# Seventeen... Please disregard the stray heading above; the document starts here.

# Swapping side chains on a minibinder for a core-binding domain

The starting design was an 86-residue helical minibinder, modelled against a largely helical face of a core-binding (CB) domain-containing protein from an Actinomycetota bacterium.

Target sequence: MASDSSIEIFLSHLSVERGMSKNTLQSYRRDLHSFQEFLSLRNRSISSAETADVEAFISSLKDGELKPSSIARTVVAIRILHVK

Starting binder: MSLLQLEIKALKESAGSEEDLIKKLIASALGYDPDGEEESEALYEELKGKTYEGKTAEEIAEAMEEAESDEEAEEALEALLELADQ

Predicted starting complex, target first:
Amino acid sequence: MASDSSIEIFLSHLSVERGMSKNTLQSYRRDLHSFQEFLSLRNRSISSAETADVEAFISSLKDGELKPSSIARTVVAIRILHVK
Amino acid sequence: MSLLQLEIKALKESAGSEEDLIKKLIASALGYDPDGEEESEALYEELKGKTYEGKTAEEIAEAMEEAESDEEAEEALEALLELADQ
């Protein structure tokens, strides 16, 4: 039940700390919601996601013929969300 | 494979030239949309003339592209972050 709020909390912090444009934040929002939807089909959440889940998601995007640049942007959003 | 290496691989597949790839690597490493031209242009102007351990942002990004291990890629990422933080 907190999945949407987790993404919005993250984006809010990114906006404040990095000063990112609304266009960038909107793109990241779309990317992260797609990732979250994919994870829910695998009975996972953003907090329980593992690298293998990310690899599977990227493969699904390639199978769906998403442009390489959009795939790259999506991976950036996921990395920043899961900052080590 | 780490998330950073997955990111680098995806950028290699998306870039139309070596110059384009280097710019995308710099933007993405610092958390910017690699296709965000306006934001990236301001970023590149800010980094112009800066060096970290004798290397420009472009030279550090070249090392990231050539990285053969997670450790090498992470070192390049940290160097870019340090450069941007100057």

The binder's first helix supplied much of the interface. Its Leu3 and Leu6 rested near the target's Val54 and Ile58, Ala10 and Leu11 met the target's Ala72, and Glu7 and Glu13 formed salt bridges with the target's Arg79 and Lys62. The second helix added backbone hydrogen bonds, and the following loop lay against the target's Arg73.

All structures and binding effects here are computed estimates that only experiments could confirm.

## E7N

The binder's Glu7 lay against the target's Val76 and paired with its Arg79. Our model suggested that shortening it to a neutral asparagine hindered recognition of the target, so the starting design remained the current lead.

Asn7 touched the target's Val75, Val76 and Arg79, but a hydrogen bond replaced the salt bridge. Losing that charge pairing probably outweighed the added contact.

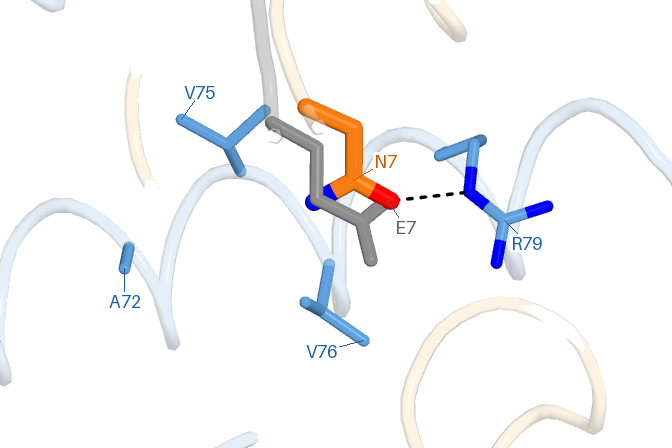
E7N beside the target's Ala72, Val75, Val76 and Arg79, with the old side chain gray, the new one orange and target residues blue. Here and below, any dashes link polar atoms that lie close in one sampled model; the text goes by what most predictions agree on, which may be fewer bonds.

## L4E/D35Y

The binder's Leu4 leaned on the target's Arg79, while Asp35, in the loop, hydrogen-bonded to the target's Ser69. Predicted binding after L4E/D35Y was reduced.

Glu4 only grazed Arg79, and Tyr35 settled against the target's Ser69 and Ala72. The binder's Leu11 and Pro34 lost their contacts, suggesting that the ring displaced its neighbors, although either swap could have been responsible.

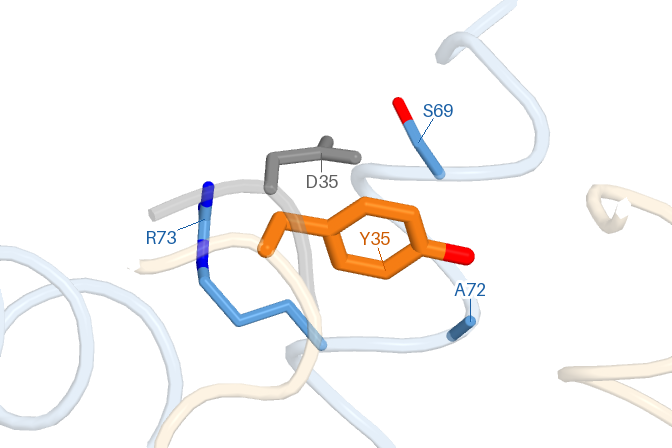
D35Y with the target's Ser69, Ala72 and Arg73.

## E39K

Glu39, on the binder's third helix, hydrogen-bonded to the target's Ser21 and Thr24. With its charge reversed, engagement was predicted to be enhanced, and this variant became the current lead.

Lys39 made no lasting contact with the target, so the contacts do not explain the gain. The glutamate's hydrogen bonds were apparently dispensable.

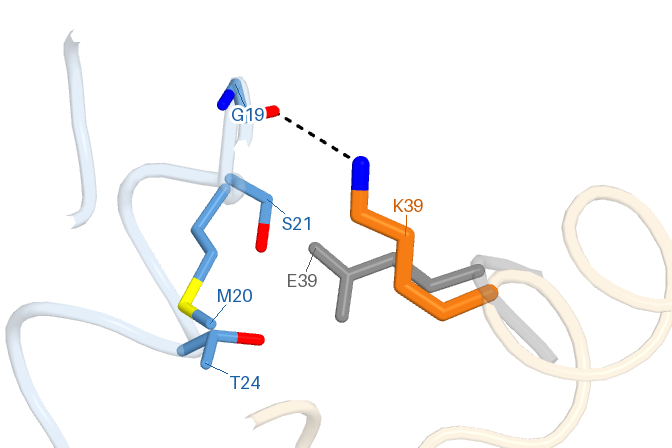
E39K with the target's Gly19, Met20, Ser21 and Thr24.

## L11G

The binder's Leu11 touched the target's Ala72, and this swap removed its side chain. Think of L11G as a large downgrade to predicted binding.

The model could not place the variant reliably. Glycine offers little packing surface and tends to destabilize helices, so it may have loosened the first helix.

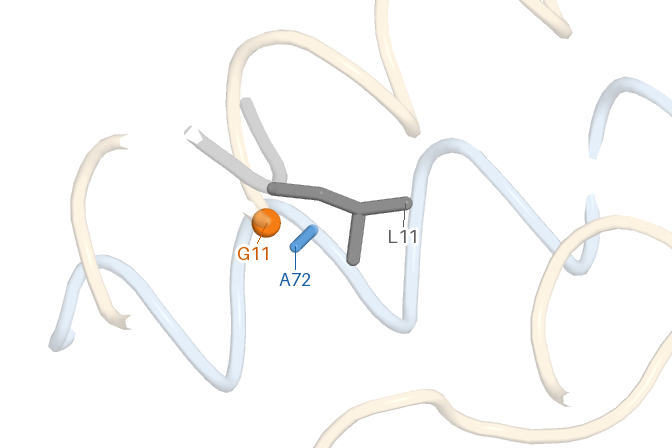
L11G laid onto the earlier design's pose, near the target's Ala72.

## L11F/Y32A

This variant enlarged Leu11, beside the target's Ala72, and trimmed the loop's Tyr32, which in the current lead rested on the target's Met20. Our model suggested that the pair greatly hindered recognition.

No dependable bound structure emerged. Crowding by phenylalanine and loss of the tyrosine ring are both plausible causes, and the pair cannot separate them.

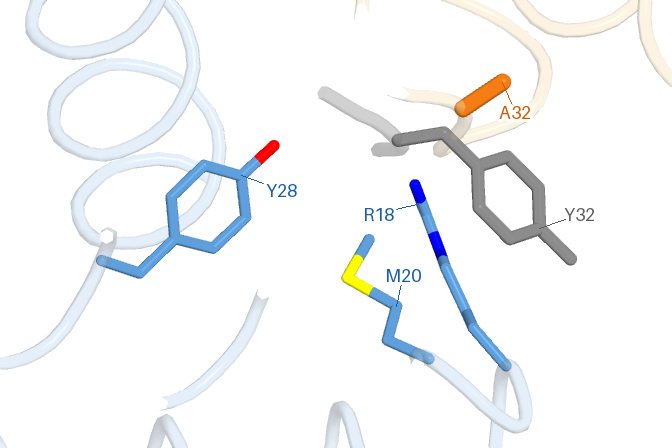
Y32A with the target's Arg18, Met20 and Tyr28.

## L6Y/A10W

On the first helix, Leu6 touched the target's Val54 and Glu55, and Ala10 faced its Ala72. With aromatic rings at both positions, computed binding fell sharply.

Trp10 reached the target's Lys62, Pro68, Ile71 and Ala72, while Tyr6 kept only Glu55. Elsewhere, the binder's Glu13 lost its salt bridge, and its Glu7 and Ser28 lost packing. The added bulk likely pushed the binder out of its close fit.

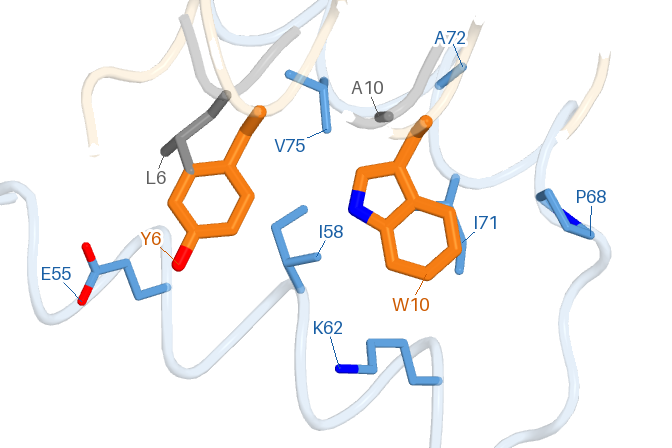
L6Y/A10W among target residues including Glu55, Lys62, Pro68, Ile71 and Ala72.

## D33P

The loop's Asp33 touched the target's Arg73 and made a backbone hydrogen bond to its Tyr28. With proline there, engagement was expected to be greatly enhanced. D33P joined E39K in the current lead.

Pro33 nestled against the target's Thr24, Tyr28 and Arg73. The binder's Tyr32 also reached the target's Arg18, and its Asp35 gained a salt bridge to Arg73. Proline restricts backbone motion, so it may have held the loop in a shape that suited this surface while adding nonpolar contact.

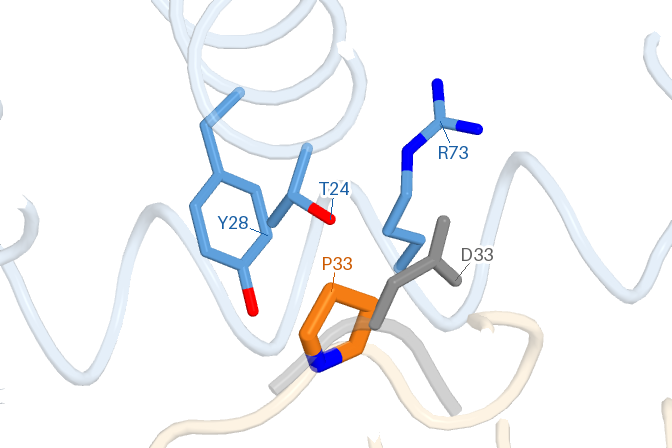
D33P with the target's Thr24, Tyr28 and Arg73.

## L11R/D35Y

The binder's Leu11 now only brushed the target's Ala72, while Asp35 paired with the target's Arg73. Swapping them for arginine and tyrosine amounted to a major predicted downgrade.

The binder's placement became uncertain. The swaps removed a salt-bridging acid and put charge at a hydrophobic position, either of which could have hurt.

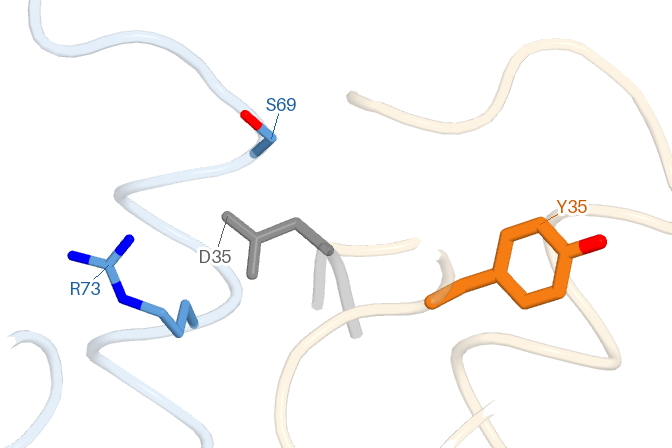
D35Y laid onto the earlier design's pose, with the target's Ser69 and Arg73.

## E7W

In the current lead, Glu7 lay across the target's Val75 and Val76 and paired with its Arg79. Our model suggested that tryptophan here strongly hindered recognition.

Trp7 still touched Val76 and Arg79 but could not form the salt bridge. The binder's Leu3, Leu6 and Ser14 each lost a contact, hinting that the ring shifted the whole helix.

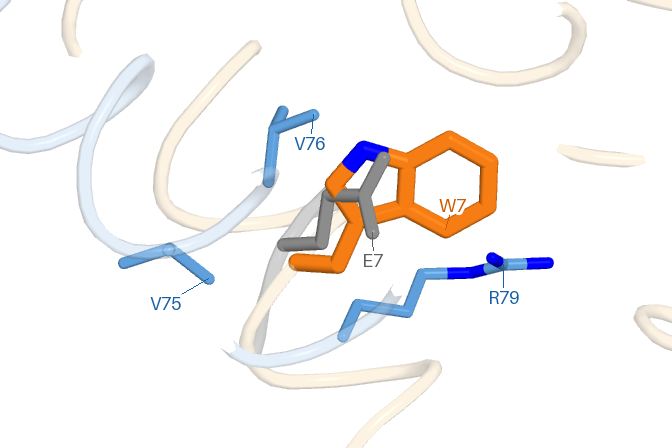
E7W with the target's Val75, Val76 and Arg79.

## S2A/E7D

Ser2, near the binder's N-terminus, skimmed the target's Thr51, and Glu7 held the bridge to the target's Arg79. Predicted binding after S2A/E7D was much reduced.

The model found no convincing way to dock the variant. Aspartate keeps the charge but is one carbon shorter, so reach may matter as well as charge, though S2A could have contributed.

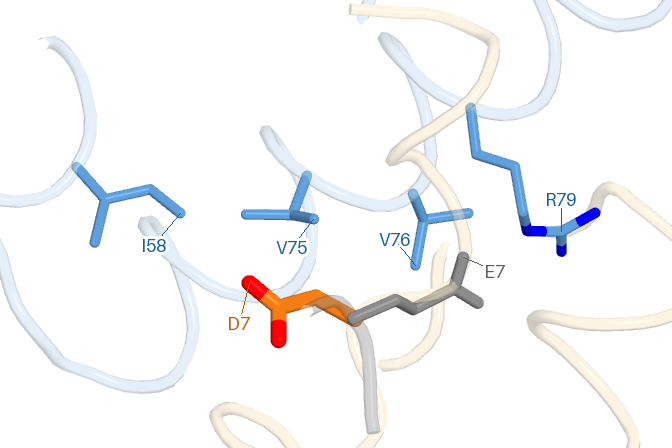
E7D laid onto the earlier design's pose, with the target's Ile58, Val75, Val76 and Arg79.

## D35A

This swap on its own removed the loop acid that paired with the target's Arg73. Engagement was predicted to be impaired.

Ala35 had no persistent target contact, and the other contacts were unchanged. That points fairly directly to a useful interaction between the aspartate and the arginine.

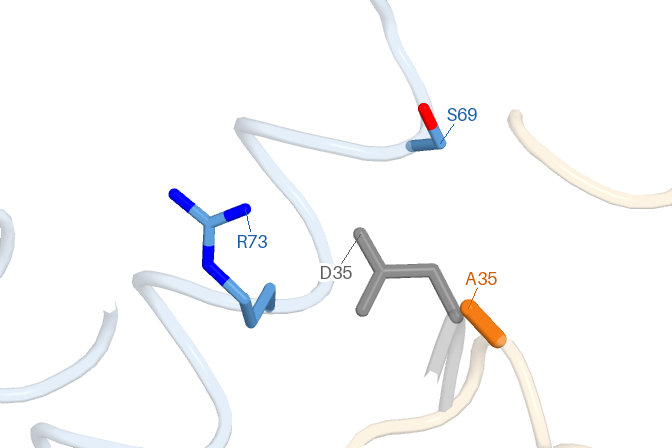
D35A with the target's Ser69 and Arg73.

## L77D

Leu77, on the binder's fifth helix, made only glancing contact with the target's Arg79. Think of aspartate there as a downgrade to modelled binding.

Asp77 did form a salt bridge with Arg79, but the binder's Ser28 lost its backbone hydrogen bond to that residue, and its Leu3 left the target's Ile78. The new pairing seems to have come at the expense of existing ones.

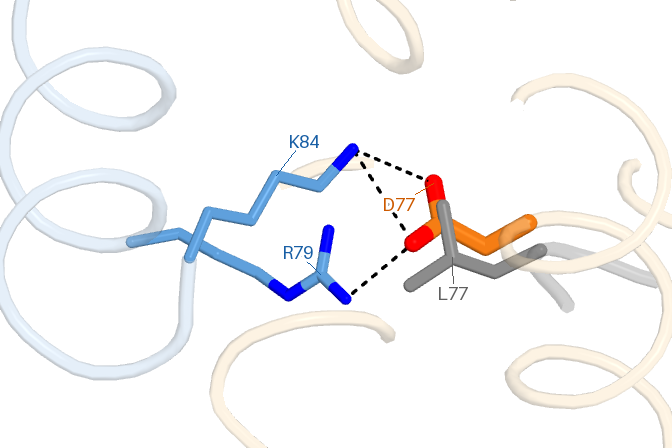
L77D with the target's Arg79 and Lys84.

## G16P/G36D

Gly16 and Gly36 sat in binder loops, neither in steady contact with the target. Our model suggested that G16P/G36D enhanced recognition, and both swaps were carried into the current lead.

Neither new residue engaged the target, so contacts offer no explanation. Replacing flexible glycines may have steadied the loops, but neither swap can be credited alone.

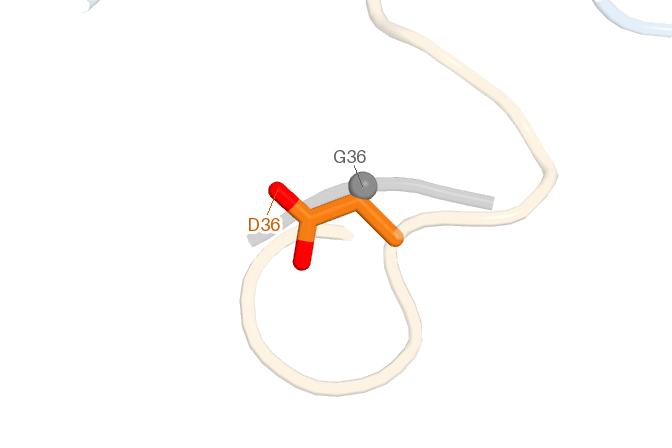
G36D, with no target residue close enough to be drawn.

## A10L/Y32L

The binder's Ala10 faced the target's Ala72, and its Tyr32 lay against the target's Arg18 and Met20. With leucine at both positions, predicted binding dropped steeply.

Leu10 touched the target's Ile58, Ile71, Ala72 and Val75, while Leu32 lost the tyrosine's partners and only grazed the target's Tyr28 and Val76. The binder's Ser28 came away from Val76, as it had in the variant containing Trp10. That suggests limited room at position 10, though it was never changed alone.

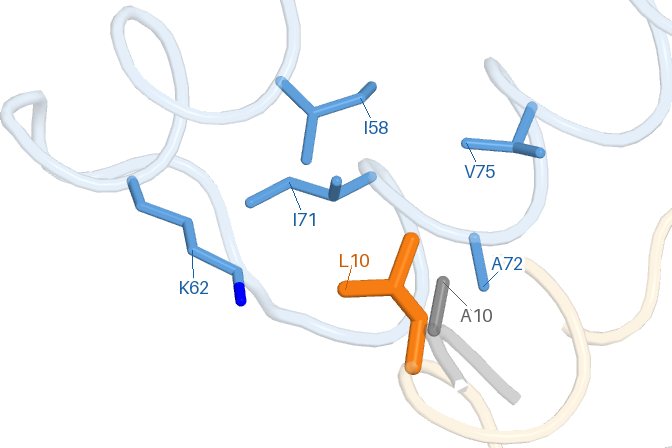
A10L with the target's Ile58, Lys62, Ile71, Ala72 and Val75.

## D35E

This swap lengthened the binder's Asp35, partner of the target's Arg73, by one carbon. Engagement was expected to be impaired.

Glu35 kept both the packing and the salt bridge, leaving the loss unexplained by contacts. A more flexible side chain may simply cost more to hold in place.

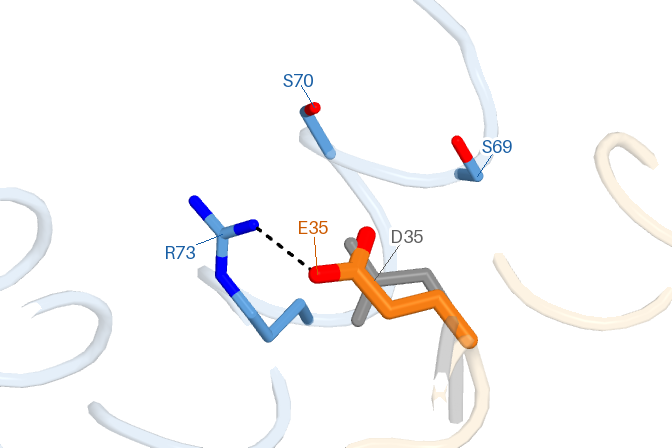
D35E with the target's Ser69, Ser70 and Arg73.

## L3K

Leu3, early in the first helix, sat against the target's Val54, Ile78 and Arg79. Lysine there was a severe downgrade to computed binding.

No reliable complex was predicted. A positive charge probably fits poorly between hydrophobic side chains and next to an arginine.

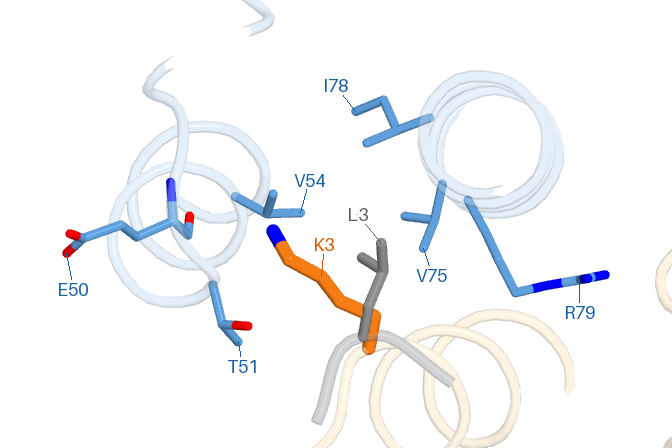
L3K laid onto the earlier design's pose, near target residues including Val54, Ile78 and Arg79.

## L3F/E7Y

The binder's Leu3 and Glu7 both met the target's Arg79 and the hydrophobic residues around it. Our model suggested that making both aromatic greatly hindered recognition.

Phe3 added contacts with the target's Thr51 and Val75. Tyr7 kept its packing but traded the salt bridge for a hydrogen bond, and the binder's Leu11 left the target's Ala72. The lost charge is a likely contributor, given E7N and E7W, although the effect of Phe3 was not isolated.

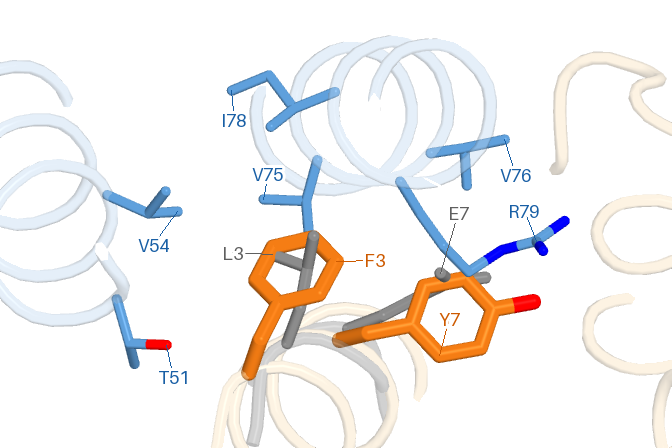
L3F/E7Y with the target's Thr51, Val54, Val75, Val76, Ile78 and Arg79.

## The final design

The best design was G16P/D33P/G36D/E39K. It had a confidently modelled interface and was predicted to bind far better than the start.

Final binder: MSLLQLEIKALKESAPSEEDLIKKLIASALGYPPDDEEKSEALYEELKGKTYEGKTAEEIAEAMEEAESDEEAEEALEALLELADQ

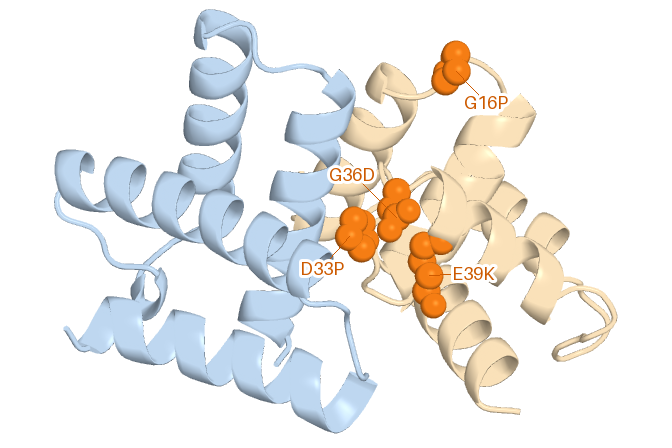
The final complex, with the target pale blue, the binder pale orange and the side chains changed from the start as orange spheres.

## What this target wants from a binder

The predictions favor a closely fitting first helix. That means a hydrophobic Leu3 against the target's Val54 and Ile78, and a Glu7 with the length and charge to cross the target's Val75 and Val76 and pair with its Arg79. Leucine at binder position 11 also appears worth keeping. Support for the binder's Leu6, small Ala10 and aromatic Tyr32 is less direct, since they changed only in pairs.

In the loop, the predictions favor proline at position 33, against the target's Thr24, Tyr28 and Arg73, and aspartate at 35 to pair with that arginine. Away from direct contact, they favor Lys39 and the Pro16/Asp36 combination.

They disfavor added bulk along the first helix's binding face, lysine at position 3, glycine at 11, and an acid at 77 competing for the target's Arg79. Extra contacts at one position repeatedly failed to improve predicted binding when established ones were lost elsewhere.